Editing a nanobody against a YCII-related domain-containing protein

Target, a YCII-related domain-containing protein from Actinomycetes: MKYVLLFVDTEQFAADLEAMSPADRDRAFERVDAWMAEHAGVIRGGSKLQGPHTATTVRLDAPEPIVTDGPFVEGKEVVSGYLEVDVADLDEALRMVRGWPGCPVVEIRPLES

Starting nanobody, numbered sequentially rather than by an antibody scheme: ELQLVESGGGLVQAGGSLTVSCAASGFTLEVLWSGWSRQAPGKERELVAGILKYGKITYADTVKGRFTISRDNAKNTLYLQMNSLKPEDTAMYYCARLVRLEPGTWNVERYWGQGTQVTVSG

The predicted pose of the binder on its target:
């Protein structure tokens, strides 16, 4: 079954990352990299996103398109990355996510296939 | 340009053996995982065998003990040795890689070859 993992940063986690020394940031990435290598057999692809201040939102439900700077929802929790995975079931996805060493929130959503 | 090209497929009698190989070319990216999947007509593609960057190997239960995955990093080639072949092993065999698109990032993508046909008669 195919799922997308949505990685969600809290305000505190983003602040913690910004405050890290370069050495601490490298060690944090190494833990994420090791987790990705362990699960590489089920990962189909993915990317880390830039911050929400880099987003552009287009609203198409008005008579003319409305283009604004920023994310479509202003909130304290923001999606910072995603992975597409192909696992047997939700229980396998949950086991995979339990070992995730990064941001504190992960949403697991099945793909329409 | 990254390419994965399978070869070595063909017709073989039940109980026989066959080795398929996958040559990678144009490839400078970090490889996190390499593996073989297969697809029979009207069936979903299934993972057959895989090998992680650091050497951990997994097999599907249906091929365990009969198939052996290996790689030659110097030749940038992945192998699948298939022994004790059965008619139900008849499929298109695809190699795949998961690669890191940029050093120091978690941008990853899976690449597939075009496939090689394995047909087991009898």
């Amino acid at each position: 079954m195919k799922y997308v993992l949505l990685f969600v940063d809290t305000e505190q986690f983003a602040a913690d990352l910004e405050a890290m020394s370069p050495a601490d940031r490298d060690r944090a990435f190494e833990r994420v990299d090791a987790w990705m290598a362990e699960h590489a057999g089920v990962i189909r692809g993915g990317s880390k996103l830039q911050g929400p201040h880099t987003a552009t939102t287009v609203r198409l439900d008005a008579p003319e398109p409305i283009v604004t700077d920023g994310p479509f929802v202003e909130g304290k929790e923001v999606v910072s990355g995603y992975l597409e995975v192909d696992v047997a079931d939700l229980d396998e996805a949950l086991r995979m996510v339990r070992g995730w060493p990064g941001c504190p929130v992960v949403e697991i959503r099945p793909l329409e296939s | 340009e990254l390419q994965l090209v399978e070869s070595g497929g063909g017709l073989v009698q039940a109980g026989g053996s066959l080795t398929v190989s996958c040559a990678a070319s144009g490839f400078t990216l970090e490889v996190l995982w390499s593996g073989w999947s297969r697809q029979a007509p009207g069936k979903e593609r299934e993972l057959v065998a895989g090998i992680l960057k650091y050497g951990k190997i997994t097999y599907a239960d249906t091929v365990k003990g009969r198939f052996t995955i290996s790689r030659d990093n110097a030749k940038n080639t992945l192998y699948l040795q298939m022994n004790s072949l059965k008619p139900e092993d008849t499929a298109m065999y695809y190699c795949a890689r998961l690669v890191r698109l940029e050093p120091g990032t978690w941008n990853v993508e899976r690449y597939w070859g075009q496939g090689t046909q394995v047909t087991v008669s009898g």

All structures and outcomes here are computed predictions, and none has been confirmed by experiment.

With the starting nanobody as the template, the best design so far, what happens to binding if we go with L98→Q + R110→Q?

Prediction: Binding gets much weaker. In the template's CDR3, L98 rests on target A40 and I43, while R110 lies against target R44 and hydrogen-bonds to the backbone of A40, G41, I43 and R44. The mutant cannot be placed reliably on the target. Polar glutamine may suit the nonpolar contact at 98 poorly, but either edit could be responsible. Neither is kept.

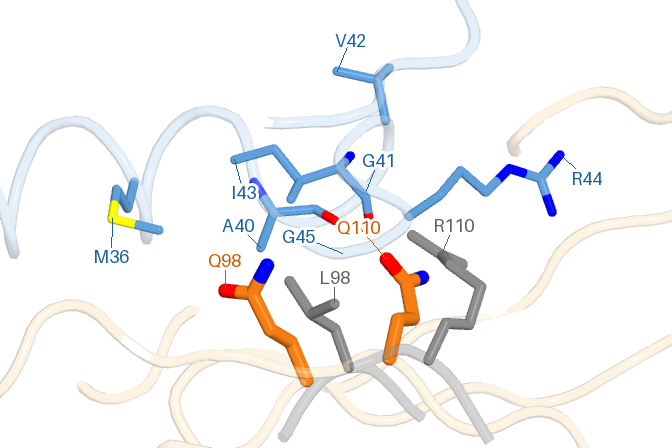
L98→Q + R110→Q near target A40, G41, I43 and R44, with old side chains gray, new ones orange and target residues blue. Dashes in these pictures mark polar contacts in a single prediction; a bond that most other predictions lack is treated as absent in the text.

Is L32→V positive, negative or null for affinity?

Prediction: Strongly negative, most likely. L32, in the binder's CDR1, only grazes target A40, yet with the shorter valine no dependable complex emerges. So light a contact does not explain so large a loss. The template keeps L32.

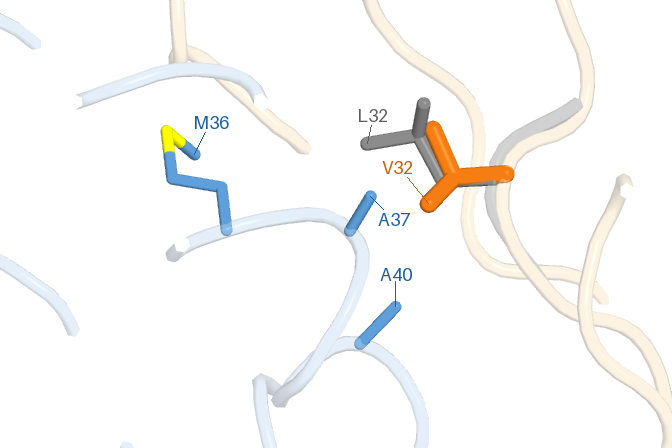
L32→V, laid onto the template's pose, near target M36, A37 and A40.

After R100→H + R110→T, does the binder attach to the target better than before?

Prediction: No, it attaches far less well. The template's R100, in CDR3, forms a salt bridge with target D33, and R110 reaches the target backbone around A40 to R44. Both replacements are shorter and largely uncharged, and the mutant's position on the target becomes uncertain. Their effects cannot be separated, and both are dropped.

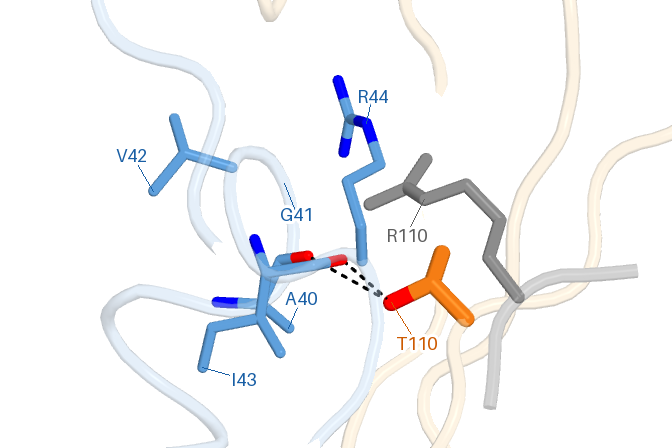
R110→T beside target A40, G41, I43 and R44.

What happens to binding of the target when the binder carries W33→S?

Prediction: Binding probably deteriorates sharply. W33 in CDR1 covers target A40 and G41, whose small size lets a broad ring approach the backbone. Serine presumably cannot supply that surface, and the mutant has no convincing bound arrangement. W33 stays.

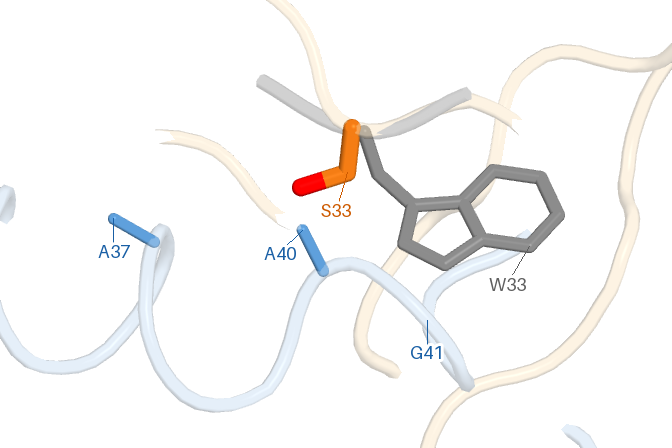
W33→S, superimposed on the template's pose, near target A37, A40 and G41.

What happens to binding if we go with L32→M + L98→W?

Prediction: Binding gets much weaker. Both binder leucines lie near target A40, with L32 just brushing it and L98 packing on it and on I43. The replacements are still hydrophobic, yet the mutant finds no reliable fit. Tryptophan may be too bulky, or methionine the wrong shape, and the pair does not tell us which. The template is unchanged.

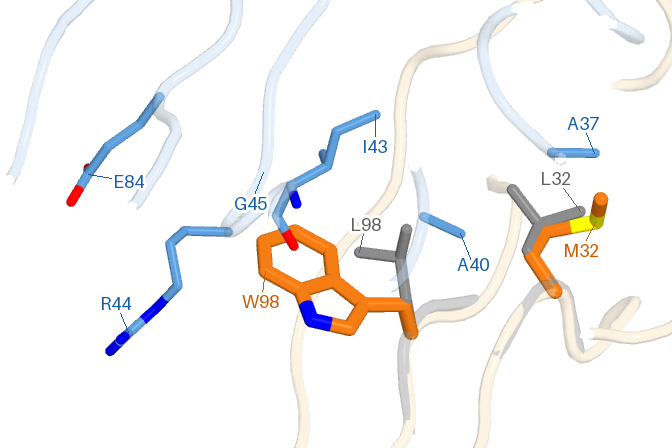
L32→M + L98→W, laid onto the template's pose, near target A37, A40, I43 and R44.

How does N107→L + E109→A rate for affinity: positive, negative or null?

Prediction: Strongly negative, most likely. In CDR3, N107 hydrogen-bonds to target S47 and the backbone of K48, while E109 makes only glancing contact with target R44 and G45. Neither new side chain can form hydrogen bonds, and the modelled complex becomes unreliable. Lost polarity is a plausible cause, though it cannot be assigned to one position. Both edits are discarded.

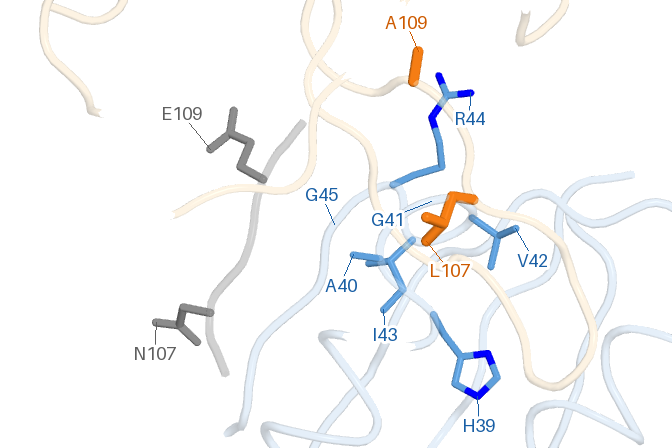
N107→L + E109→A, overlaid on the template's pose, with target I43, R44 and G45.

Does the binder attach better after W106→Y + V108→L?

Prediction: No, it attaches less well. W106 in CDR3 nestles among target F7, M36, S47, K48, G81 and W100. Tyrosine retains only M36 and K48 of these, and meets target F29 and V32 instead. Binder L108 preserves valine's contact with target M36 and its backbone hydrogen bond to G46, but loses G45. Either the smaller ring or the longer aliphatic side chain may spoil the fit, and neither is adopted.

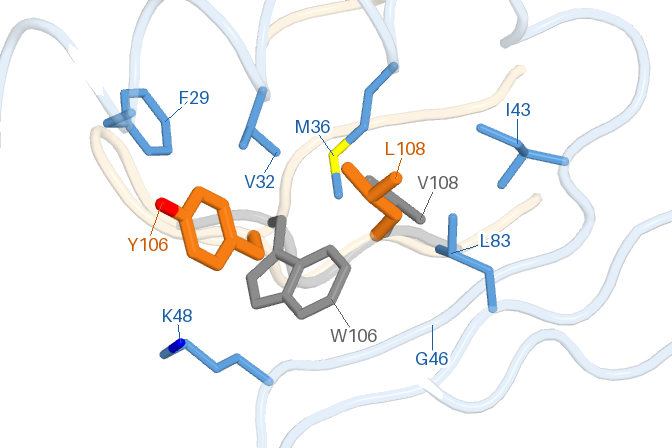
W106→Y + V108→L among target F29, V32, M36, G46 and K48.

What happens to binding when the binder carries G104→A?

Prediction: Binding probably stays level. This CDR3 position only skims target F29, with or without the added methyl group. Nearby, binder N107 loses its hydrogen bond to target S47, which suggests that this bond is dispensable. With nothing gained, the template keeps glycine.

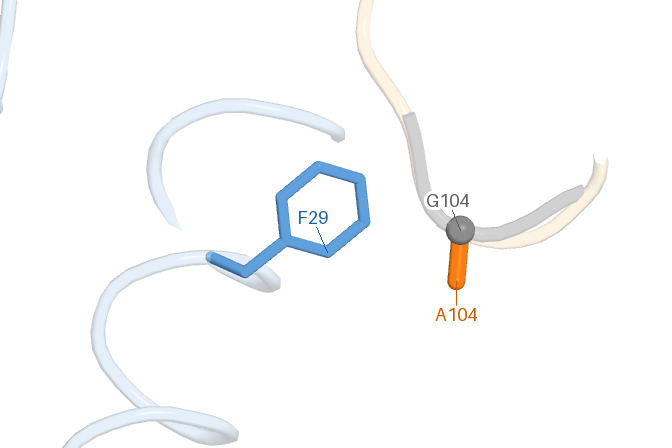
G104→A beside target F29.

What happens to binding if we go with T105→I?

Prediction: Binding gets much weaker. T105 in CDR3 has only marginal contact with target F29, but the isoleucine mutant cannot be positioned with confidence. The contacts leave this unexplained, although threonine's hydroxyl might help shape the loop that presents binder W106. T105 is retained.

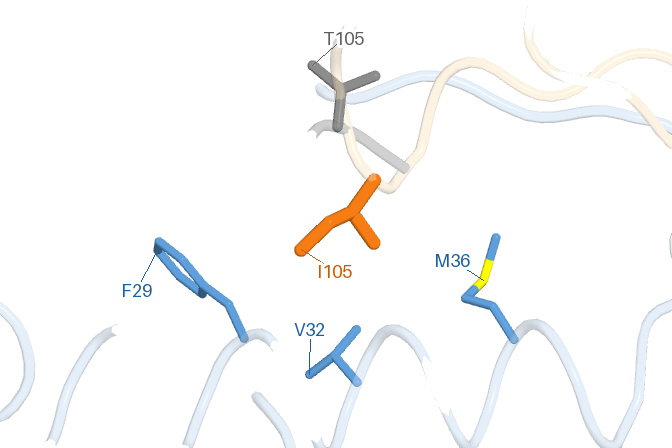
T105→I near target F29, V32 and M36.

Is N107→T positive, negative or null for affinity?

Prediction: Null, most likely. Like asparagine, threonine at this CDR3 position touches target S47 and hydrogen-bonds to it, but it gives up the bond to the backbone of target K48. A small polar residue making one of these bonds appears to be enough. N107 remains in the template.

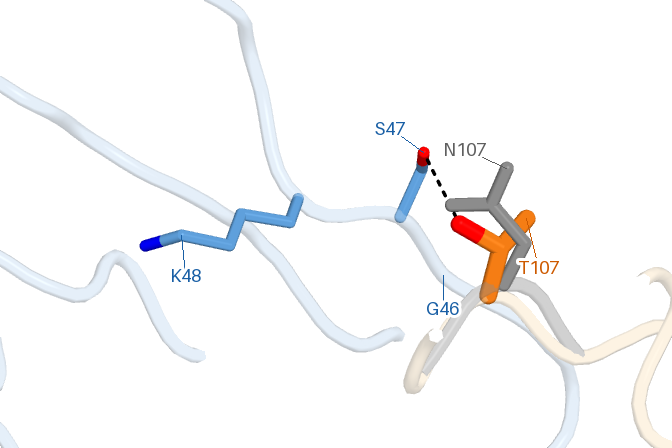
N107→T alongside target G46, S47 and K48.

After R100→Y, does the binder attach better than before?

Prediction: Yes, it attaches better. This CDR3 position trades a salt bridge with target D33 for a hydrogen bond and packing against the same residue. Binder K53 now forms a salt bridge with D33, and binder L32 and Y54 settle against target A37, while the bond from binder N107 to target S47 disappears. Tyrosine seems to allow a closer fit while lysine takes over the charge pairing. This mutant becomes the template.

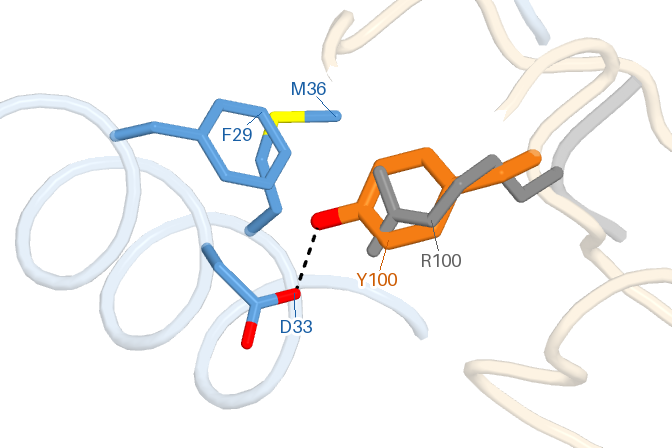
R100→Y with target F29, D33 and M36.

What happens to binding when the binder also carries L52→N + E102→D?

Prediction: Binding probably improves. In CDR2, L52 leans on target E38 and A40, whereas asparagine sits against A37 and hydrogen-bonds to its backbone. Binder K56 gains a salt bridge with target E38, and binder L32 and K53 gain packing on target M36 and D33, respectively. Position 102 in CDR3 has no lasting target contact in either form. The contacts point toward N52, but neither edit is tested alone. Both enter the template.

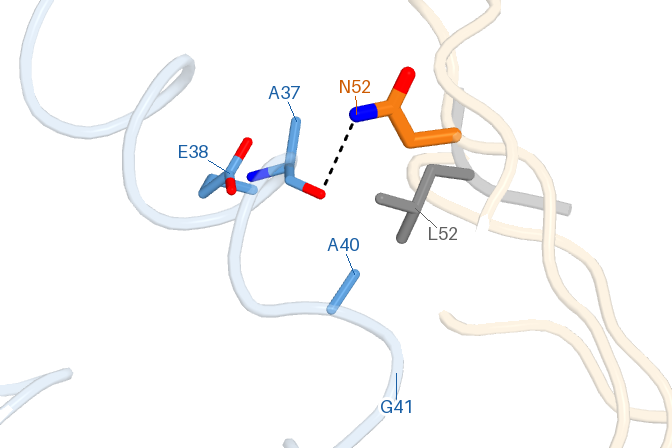
L52→N near target A37, E38, A40 and G41.

What happens to binding if we go with R110→M?

Prediction: It improves. Arginine at this CDR3 position hydrogen-bonds to the backbone of target A40, G41 and I43, but also holds a positive charge beside target R44. Methionine gives up those bonds while preserving the packing and the backbone-to-backbone bond with R44, and binder framework residue W112 now packs on R44 too. Relief of repulsion, together with a long nonpolar side chain, probably outweighs the loss. Glutamine and threonine also remove the charge, but they are more polar and each came with a second edit on an earlier template. M110 is carried forward.

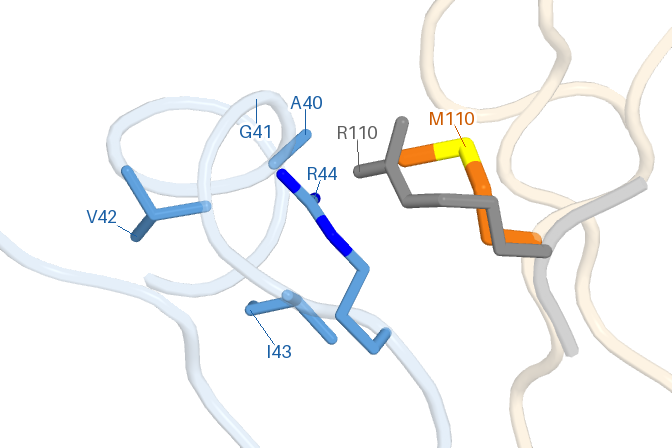
R110→M beside target A40, G41, I43 and R44.

How does L32→F rate for affinity: positive, negative or null?

Prediction: Strongly negative, most likely. In the current template, L32 of CDR1 rests against target M36, and with phenylalanine no trustworthy complex forms. Since the smaller valine also fares badly, this position seems to need leucine's shape and not merely a hydrophobic group. The edit is dropped.

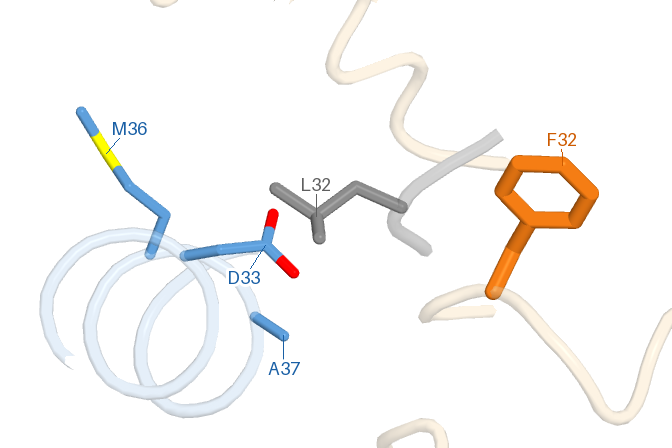
L32→F near target D33, M36 and A37.

Does the binder attach better after L98→F?

Prediction: No, it attaches less well. Phenylalanine in CDR3 touches target A40 and I43 just as leucine does. Elsewhere, binder M110 gains contact with target G41, but binder V108 loses target M36. The larger ring may nudge neighboring residues out of their preferred packing. The template keeps L98.

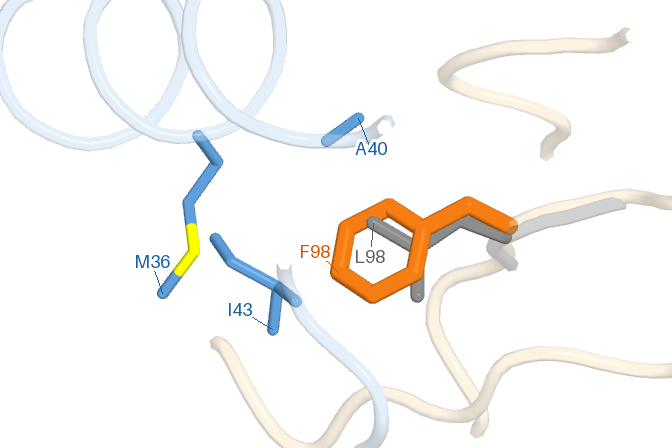
L98→F with target M36, A40 and I43.

What happens to binding of the target when the binder carries L98→I?

Prediction: Binding probably deteriorates. Isoleucine maintains the contacts with target A40 and I43, and binder L32 picks up A40. However, target R44 loses both its backbone hydrogen bond with binder M110 and its packing with binder W112. Branching closer to the backbone may shift how CDR3 lies along the target. The edit is not kept.

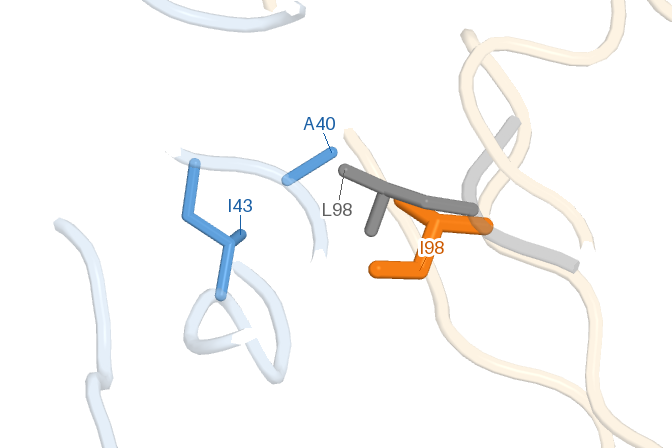
L98→I against target A40 and I43.

The best design overall carries L52→N + R100→Y + E102→D + R110→M. It is predicted to bind far better than the starting nanobody, and its interface is modelled with confidence.

Final sequence: ELQLVESGGGLVQAGGSLTVSCAASGFTLEVLWSGWSRQAPGKERELVAGINKYGKITYADTVKGRFTISRDNAKNTLYLQMNSLKPEDTAMYYCARLVYLDPGTWNVEMYWGQGTQVTVSG

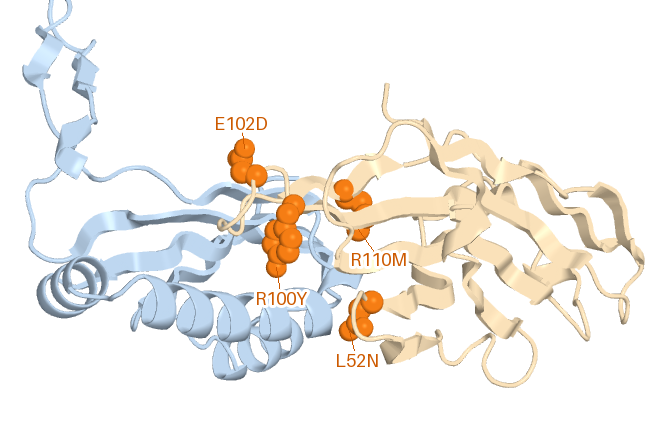
The whole final complex, with the target pale blue, the binder pale orange and the side chains that differ from the start as orange spheres.

Along the target strand from R44 to K48, the predictions favor a CDR3 that pairs backbone to backbone, through binder V108 with target G46 and binder M110 with target R44. They favor a small polar side chain at 107 and a long, uncharged one at 110. Binder W106, best kept together with V108, provides a large aromatic anchor among target residues that include F7, V32, K48 and L83.

On the target's helical face, the predictions favor binder W33 over target A40 and G41, and leucines at binder 32 and 98, against target M36 and against A40 and I43, respectively. The rest of that face suits polar partners: binder Y100, Y54 and K53 around target D33, binder K56 opposite target E38, and binder N52, introduced together with D102, at the backbone of target A37.

The predictions argue against a positive charge beside target R44. On the binder, they also disfavor reshaping L32 or L98, shrinking W33 to serine, and putting nonpolar residues at 105 or at 107 and 109 together. Even a residue that hardly meets the target can be costly to change.